Designing a minibinder against a Sphingorhabdus protein

The target is the protein required for attachment to host cells from Sphingorhabdus, or possibly one domain of it.

Target sequence: MLIAHGTLIMVVDGARMAMFRNKGNVRKPSLELMVQERRITPSTAELGDDQPGRTFQSTGHRRGAYEAVDLHQLIEDTFIKEMAEMLTSVMRDDEAQAILIAPPHAMGVIRKSLPADIRQRLLAEIDKDYAGRTAIEIGQMLQQYRL

Starting binder: QKTFKELAKEALKELKELFKGSDDKLDKKIAILQFKMLVRQVERIAKIAKKKSKDDDDDDDEEIDEKFQKYFKKAFKELKEEIKKELERRKKNQ

The two are predicted to dock like this:
């Protein structure tokens, strides 16, 4: 696809986000990193879990396994929602259009979180996990991307 | 000693000081957005952790607060270092 000068690119998954601006043109894009974010990932120690063998831990291993799955998903979805809010805030002070790159679940969370006026300014929603890729790799993928 | 709100207010003042003498409003806006999201994530995760321990004594709430305040201080230090590096890169590329 063609990437106009000034186009914003947000790449996000459940763990990280990077936002770029194309400082180049449609023939020679040059993605400049604007901002990077990483999800806060609480460990057992950061959640305040006690040592093994306490009553909480014994009861919690059954409820804790279920609650750990729910907690993990909530933290991941909350991170993704907050990244959508960051994109919204940047775009409210900017006239640029944007490209969104995220795996399917993250894409679904973002679409529900973006205001309608911001969604209308999305040139593409690309269902790929590229959050760990370099600016060069992202730019090459975008140049080859169709529709 | 200090509440998380007091820590966050102090940290915000430190963050804004990094841009003293800078005229790039977009960089300051992005940094403030990153800071606000750090604060929101810490508060949300601490609340979730307290909810998971609600069957225990309330003493766990203070321990959870202390752990996440330590995490916040570390994360904020890293954010400041990243911003300082980016501001130095822009001075070199002028």
């Amino acid at each position: 696809m063609l990437i106009a000068h000034g186009t914003l690119i947000m790449v996000v998954d459940g763990a990280r986000m990077a936002m770029f601006r194309n400082k180049g043109n449609v023939r020679k894009p040059s993605l400049e990193l604007m901002v990077q974010e990483r999800r806060i990932t609480p460990s057992t120690a950061e959640l305040g879990d006690d040592q093994p063998g306490r009553t909480f831990q014994s009861t919690g291993h059954r409820r804790g396994a279920y609650e750990a799955v729910d907690l993990h998903q909530l933290i991941e979805d909350t991170f993704i929602k907050e990244m959508a809010e960051m994109l919204t805030s940047v775009m409210r002070d900017d006239e640029a259009q944007a490209i969104l790159i995220a795996p399917p679940h993250a894409m679904g969370v973002i679409r529900k979180s973006l205001p309608a006026d911001i969604r209308q300014r999305l040139l593409a929603e690309i269902d790929k996990d590229y959050a760990g890729r370099t600016a060069i790799e992202i730019g090459q993928m975008l140049q080859q991307y169709r529709l | 000693q200090k509440t998380f709100k007091e820590l966050a207010k102090e940290a915000l003042k430190e963050l804004k000081e990094l841009f003293k003498g800078s005229d790039d409003k977009l960089d300051k806006k992005i940094a403030i957005l990153q800071f606000k999201m750090l604060v929101r994530q810490v508060e949300r995760i601490a609340k979730i952790a307290k909810k998971k321990s609600k069957d225990d004594d309330d003493d766990d709430d203070e321990e959870i607060d202390e752990k996440f305040q330590k995490y916040f201080k570390k994360a904020f230090k890293e954010l400041k270092e990243e911003i300082k590096k980016e501001l130095e890169r822009r001075k070199k590329n002028q």

Every structure and every verdict on binding here comes from prediction, not measurement.

1. The starting binder is the first reference, the design a mutant must beat to replace it. What does L33Y do in its helix 2, where the leucine rests against the target's M86 and S89? The modelled interaction gets much weaker, and the mutant cannot be placed reliably on the target. The tyrosine ring may be too bulky for this spot.

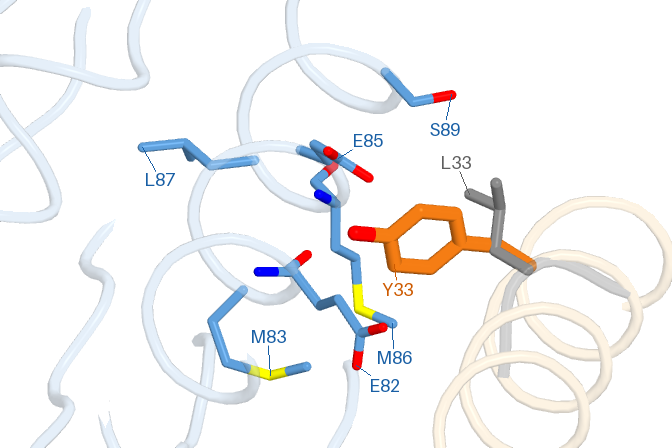
L33Y laid onto the reference's pose near target M86 and S89, with the old side chain gray, the new one orange and target residues blue. The close-ups each come from a single predicted structure, whose polar contacts are dashed; the description keeps to bonds found in a majority of the models.

2. What if L33G removes that same side chain from its place against target M86 and S89? Computed binding falls steeply, and no dependable pose emerges. Glycine probably gives up nonpolar packing and may also loosen the helix. L33 stays.

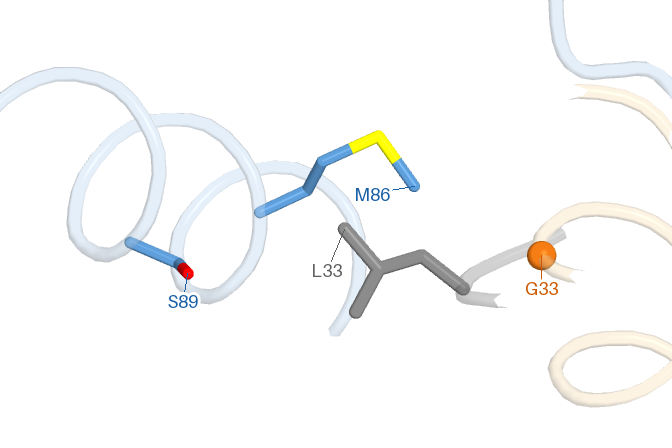
L33G beside target M86 and S89.

3. How do Q34M, I45F and I48M fare together in helix 2? Binder Q34 touches target V35 and E37 and hydrogen-bonds to E37 and the Q36 backbone; I45 meets target I40, P42 and I75, and I48 meets target L71 and L74. This mutant is far inferior by the score. Its placement is too uncertain to give contacts, and no single mutation can be blamed.

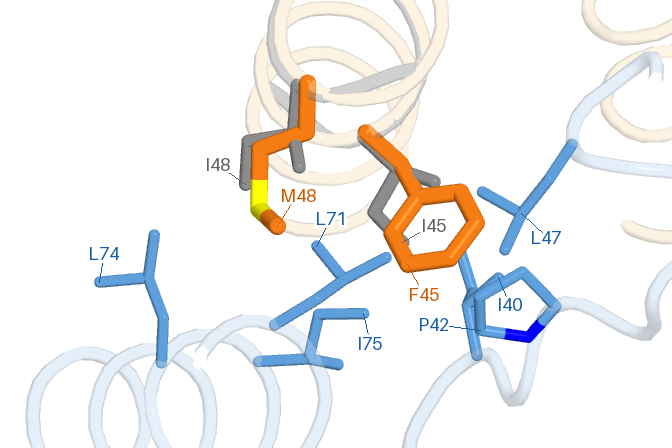
I45F and I48M laid onto the reference's pose, with target I40, P42, L71, L74 and I75.

4. What happens with Q34Y alone, replacing the glutamine that lies along the target's V35 to E37 strand? Computed binding goes down sharply, again without a trustworthy pose. A rigid ring likely cannot reproduce the slim amide's hydrogen bonds to the strand.

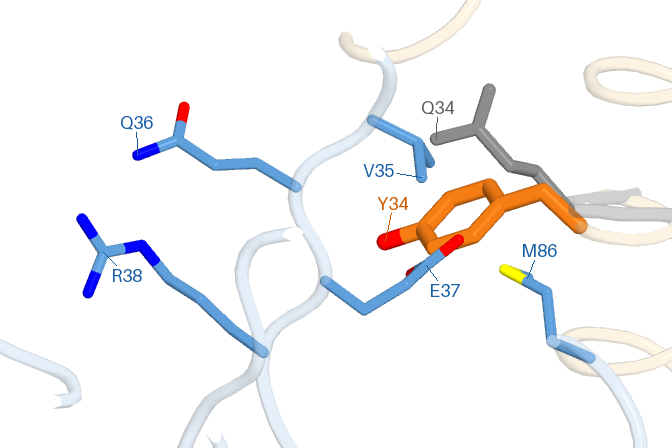
Q34Y laid onto the reference's pose, beside target V35, Q36 and E37.

5. M37, in binder helix 2, leans on target E82 and M83. What comes of M37N? The modelled interaction gets stronger, and this mutant becomes the reference. The binder shifts, and N37 only grazes target E37, E82, M83 and M86. With so little direct contact, the benefit may come from a shorter side chain letting the helix settle differently.

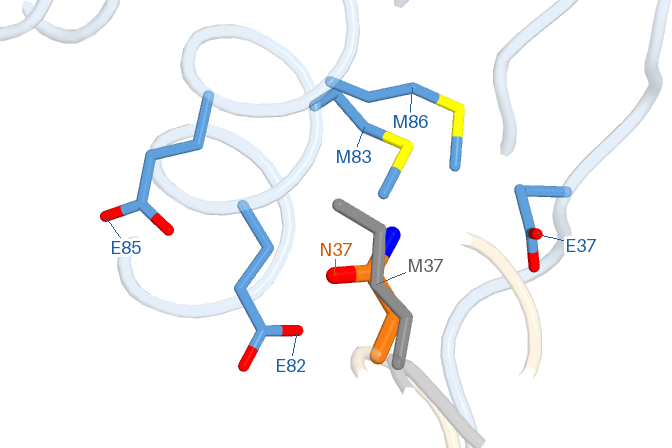
M37N with target E37, E82, M83 and M86.

6. What is the effect of K29A, I30F and F68M? In helix 2, K29 touches target S89, hydrogen-bonds to its backbone and forms a salt bridge with D93, while I30 rests on target V35; F68, in helix 3, currently has no stable partner. By the score, the mutant is far inferior. It takes a different pose, with M68 against target L71 and neither A29 nor F30 holding a contact. Losing the lysine's bonds may contribute, but the mutations are not separated.

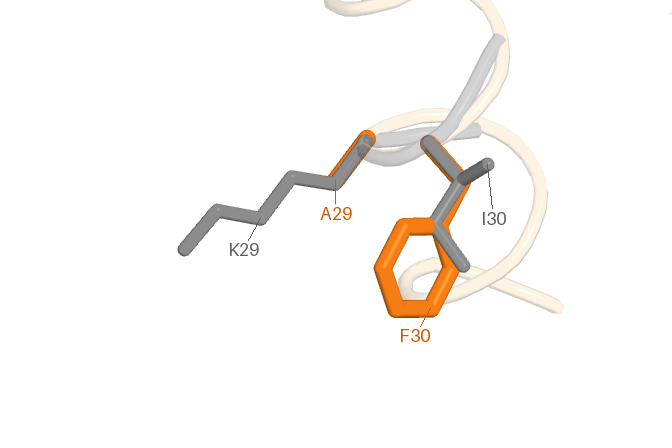
K29A and I30F, with the old binder laid onto the new pose.

7. The binder's own E82, in helix 3, makes no lasting contact with the target. What does reversing its charge with E82K do? Computed binding goes up, so the mutation joins M37N in the reference. K82 has no steady partner either, and the contacts do not explain the gain.

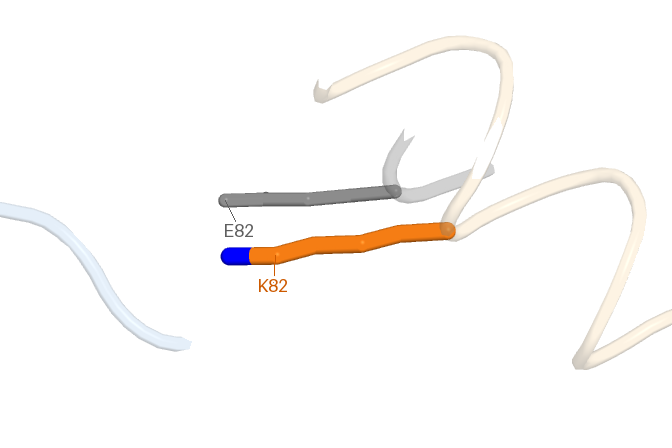
Binder mutation E82K, with no target residue near enough to draw.

8. How does I30M fare in helix 2, where the isoleucine now sits against target M34 and V35? The modelled interaction becomes far weaker. M30 touches target V35 and V90, and binder I48 and E63 pick up target L74 and R54, respectively. However, K29 loses its packing on target S89, L33 its packing on target M86, and Q34 its hydrogen bond to target E37. The compact, branched isoleucine may keep these neighbours seated.

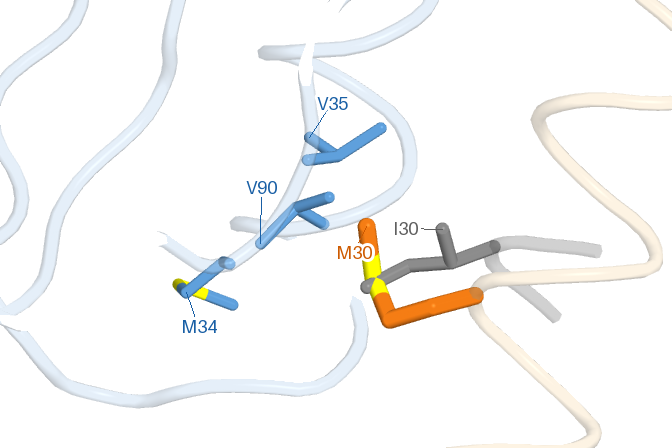
I30M with target M34, V35 and V90.

9. Binder I45, in helix 2, touches target I40 and P42, while A75, in helix 3, has no regular partner. What follows from I45W with A75E? The pair is superior by the score and is carried forward. In a shifted pose, W45 spans target I40, P42, L47 and I75 and hydrogen-bonds to the I40 backbone, while E75 forms a salt bridge with target R38. Binder F68 and Y71 gain packing, though Q34 loses its bond to target E37. Broader nonpolar cover, the new charge pair or both could be responsible.

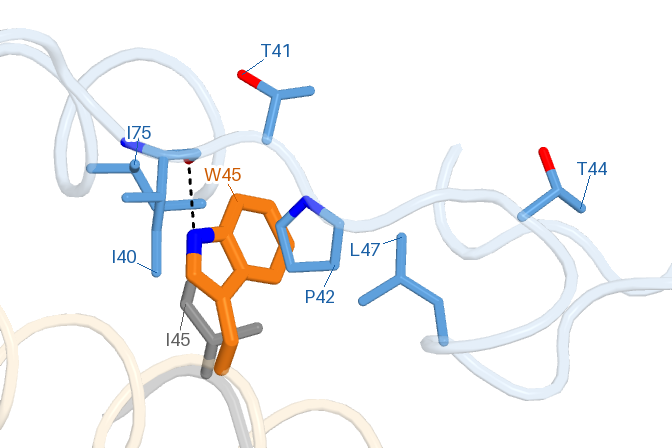
I45W among target I40, P42, L47 and I75.

10. What do I30G and L33M do in helix 2, where I30 meets target V35 and L33 meets target M86 and S89? Computed binding drops a long way. G30 scarcely reaches target M34 and V35, and M33 lies against target M86 and V90. Binder N37 gains some packing, but K29 lets go of target S89 and Q34 no longer rests on V35. Stripping the side chain from position 30 is a plausible cause, though this pair alone cannot show it.

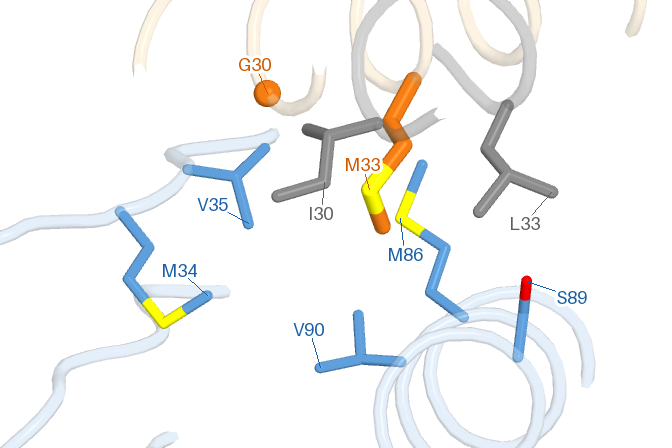
I30G and L33M with target M34, V35, M86, S89 and V90.

11. What about K67R, Y71L and E86F, all in helix 3? K67 only brushes target A45, Y71 covers target I40, P42 and E46, and E86 has no stable contact. The modelled interaction strengthens, and all three enter the reference. R67 lies against target E46 and hydrogen-bonds to its backbone, despite the like charge of target R54 nearby. Binder L71 keeps P42 and E46, F86 reaches target M34, and binder L26 and I30 gain target V90. The added contacts probably outweigh those lost at binder Q41 and W45, but the credit cannot be divided.

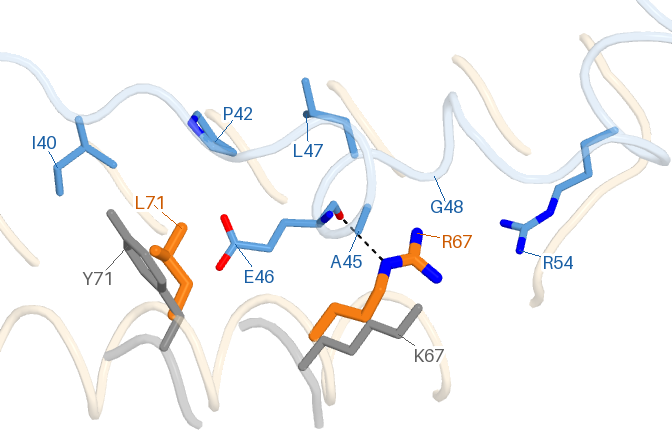
Y71L and K67R near target I40, P42, E46 and R54.

12. K52, late in binder helix 2, forms a salt bridge with target D49. What does K52A change? Computed binding stays about level, and the reference stands. A52 touches target F56 instead, so either the salt bridge contributes little or the new packing may offset its loss.

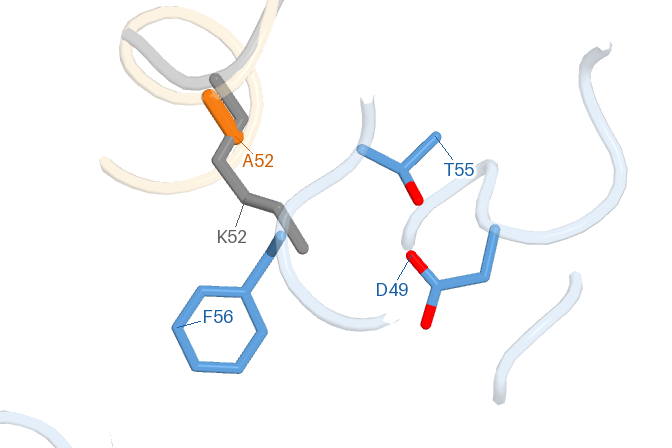
K52A with target D49, T55 and F56.

13. How does the binder respond to S53A, at a helix 2 position with no steady target contact? The score rates the two designs about equal, so S53 is kept. Binder Q41 gains a contact with target R39, but A53 has no partner, which probably explains the tie.

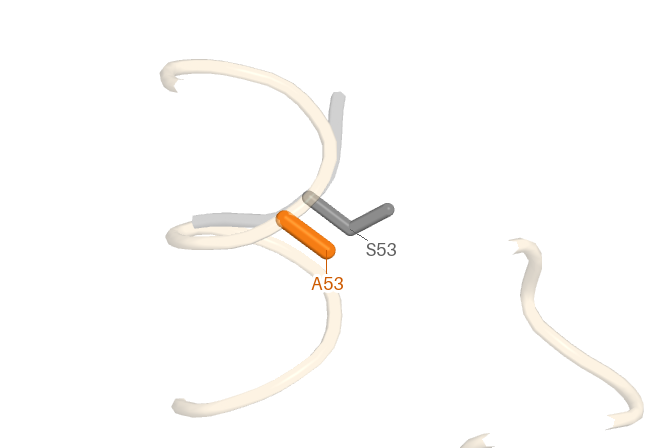
S53A, with no target residue close enough to show.

14. What does L15V do in helix 1, where the leucine does not engage the target? The modelled interaction is essentially unchanged, and the mutation is left behind. V15 also stays out of the interface. Binder Q41 gains a hydrogen bond to the target's R38 backbone and a contact with R39, apparently to little effect.

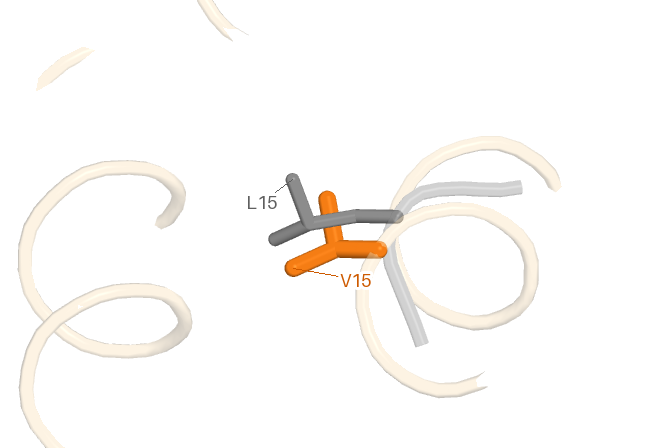
L15V, with no target residue in drawing range.

15. Neither F72 nor R89, in binder helix 3, holds a target contact. What results from F72L with R89K? Computed binding hardly moves, and the reference remains. Binder L38, Q41 and F68 gain packing on target I40, R39 and L47, respectively, but the new residues find no partners. Both mutations preserve the side chain's general character, which may be why they are tolerated.

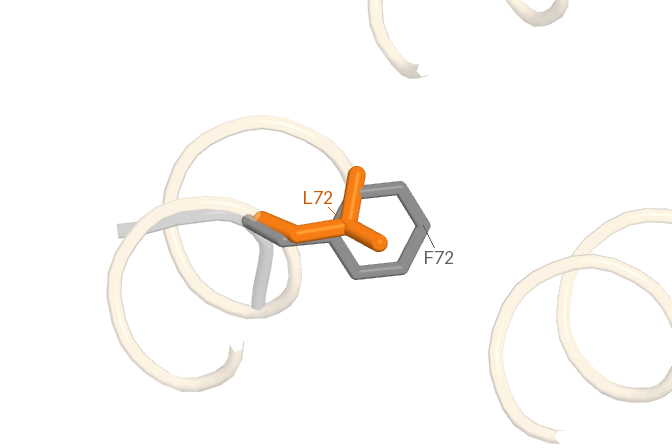
F72L, with no target residue near enough to appear.

16. What happens with the acidic trio K29D, K52E and E75D? In helix 2, K29 engages target S89 and D93, and K52 pairs with target D49; in helix 3, E75 pairs with target R38 and touches I40. The mutant is inferior by the score. D29 now faces the like charge of D93, E52 has no stable partner, and the shorter D75 only skims I40. Binder E78 also loses its bridge to R38. Broken charge pairs are the likely cause, and the neutral result of K52A points tentatively toward positions 29 and 75.

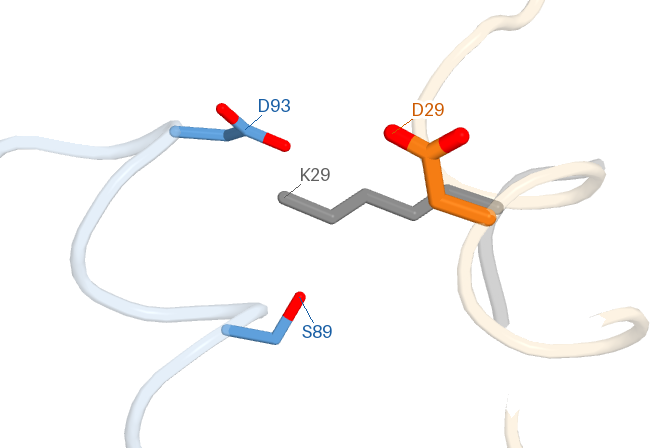
K29D beside target S89 and D93.

17. How does L33M fare by itself, replacing the helix 2 leucine that lies on target M86 and S89? The modelled interaction is about as strong as before, so L33 stays. M33 keeps both contacts, and binder K29 gains a hydrogen bond to S89. A flexible nonpolar chain of similar size seems to fit where tyrosine and glycine do not. This suggests that I30G drives the loss in mutant 10, although the reference has since changed.

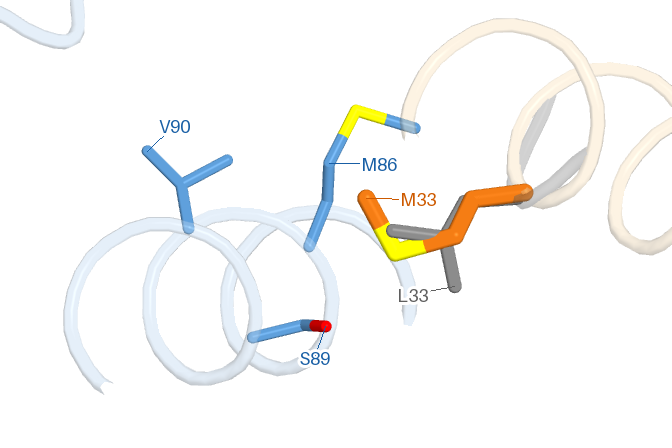
L33M with target M86, S89 and V90.

18. K74, in binder helix 3, makes only glancing contact with target E46. What does K74R bring? Computed binding holds roughly steady, and the mutation is not adopted. R74 forms a salt bridge with E46, but a charge pair may add little where water competes for both partners.

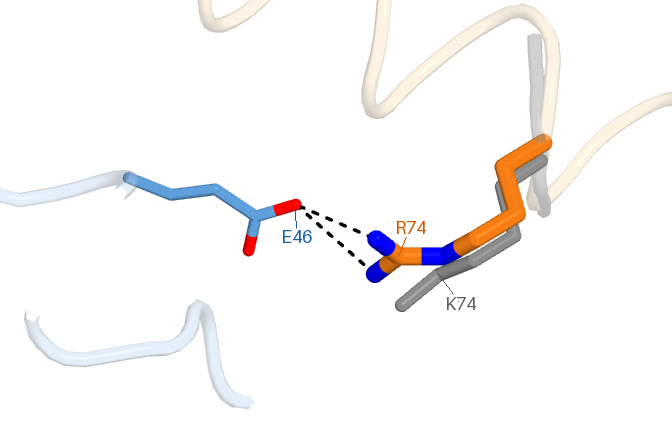
K74R beside target E46.

The best design overall is mutant 11, which carries M37N, I45W, K67R, Y71L, A75E, E82K and E86F. It is far superior to the starting binder by the score, and its interface is predicted with confidence.

Final sequence: QKTFKELAKEALKELKELFKGSDDKLDKKIAILQFKNLVRQVERWAKIAKKKSKDDDDDDDEEIDERFQKLFKKEFKELKEKIKKFLERRKKNQ

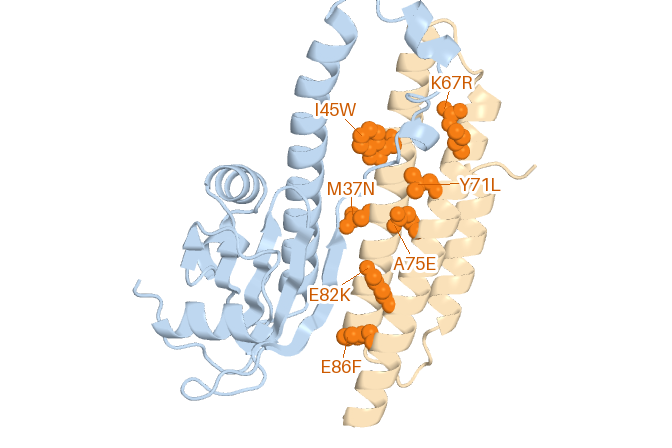
The final complex, with the target pale blue, the binder pale orange and side chains that differ from the start as orange spheres.

The predictions favor a binder that meets this target with helices 2 and 3. In helix 2, they favor lysine at 29 for target S89 and D93, isoleucine at 30 for target M34, V35 and V90, leucine or methionine at 33 for target M86, and glutamine at 34 for the target's Q36 backbone. Asparagine is preferred to methionine at 37. Binder R40 and R44 pair with target E85 and E82, and Q41 bonds to the target's I40 backbone, though no mutant tests these three.

Other preferences come as groups. Tryptophan at 45, over target P42, L47 and I75, is favored together with glutamate at 75, facing target R38. Arginine at 67 and leucine at 71, by target E46, are favored together with phenylalanine at 86, on target M34. Lysine at binder position 82 raises computed binding for no evident reason.

The predictions disfavor tyrosine or glycine at 33, tyrosine at 34, every mutant tried that replaces I30, and the acidic combination that breaks the salt bridges to target D93, D49 and R38.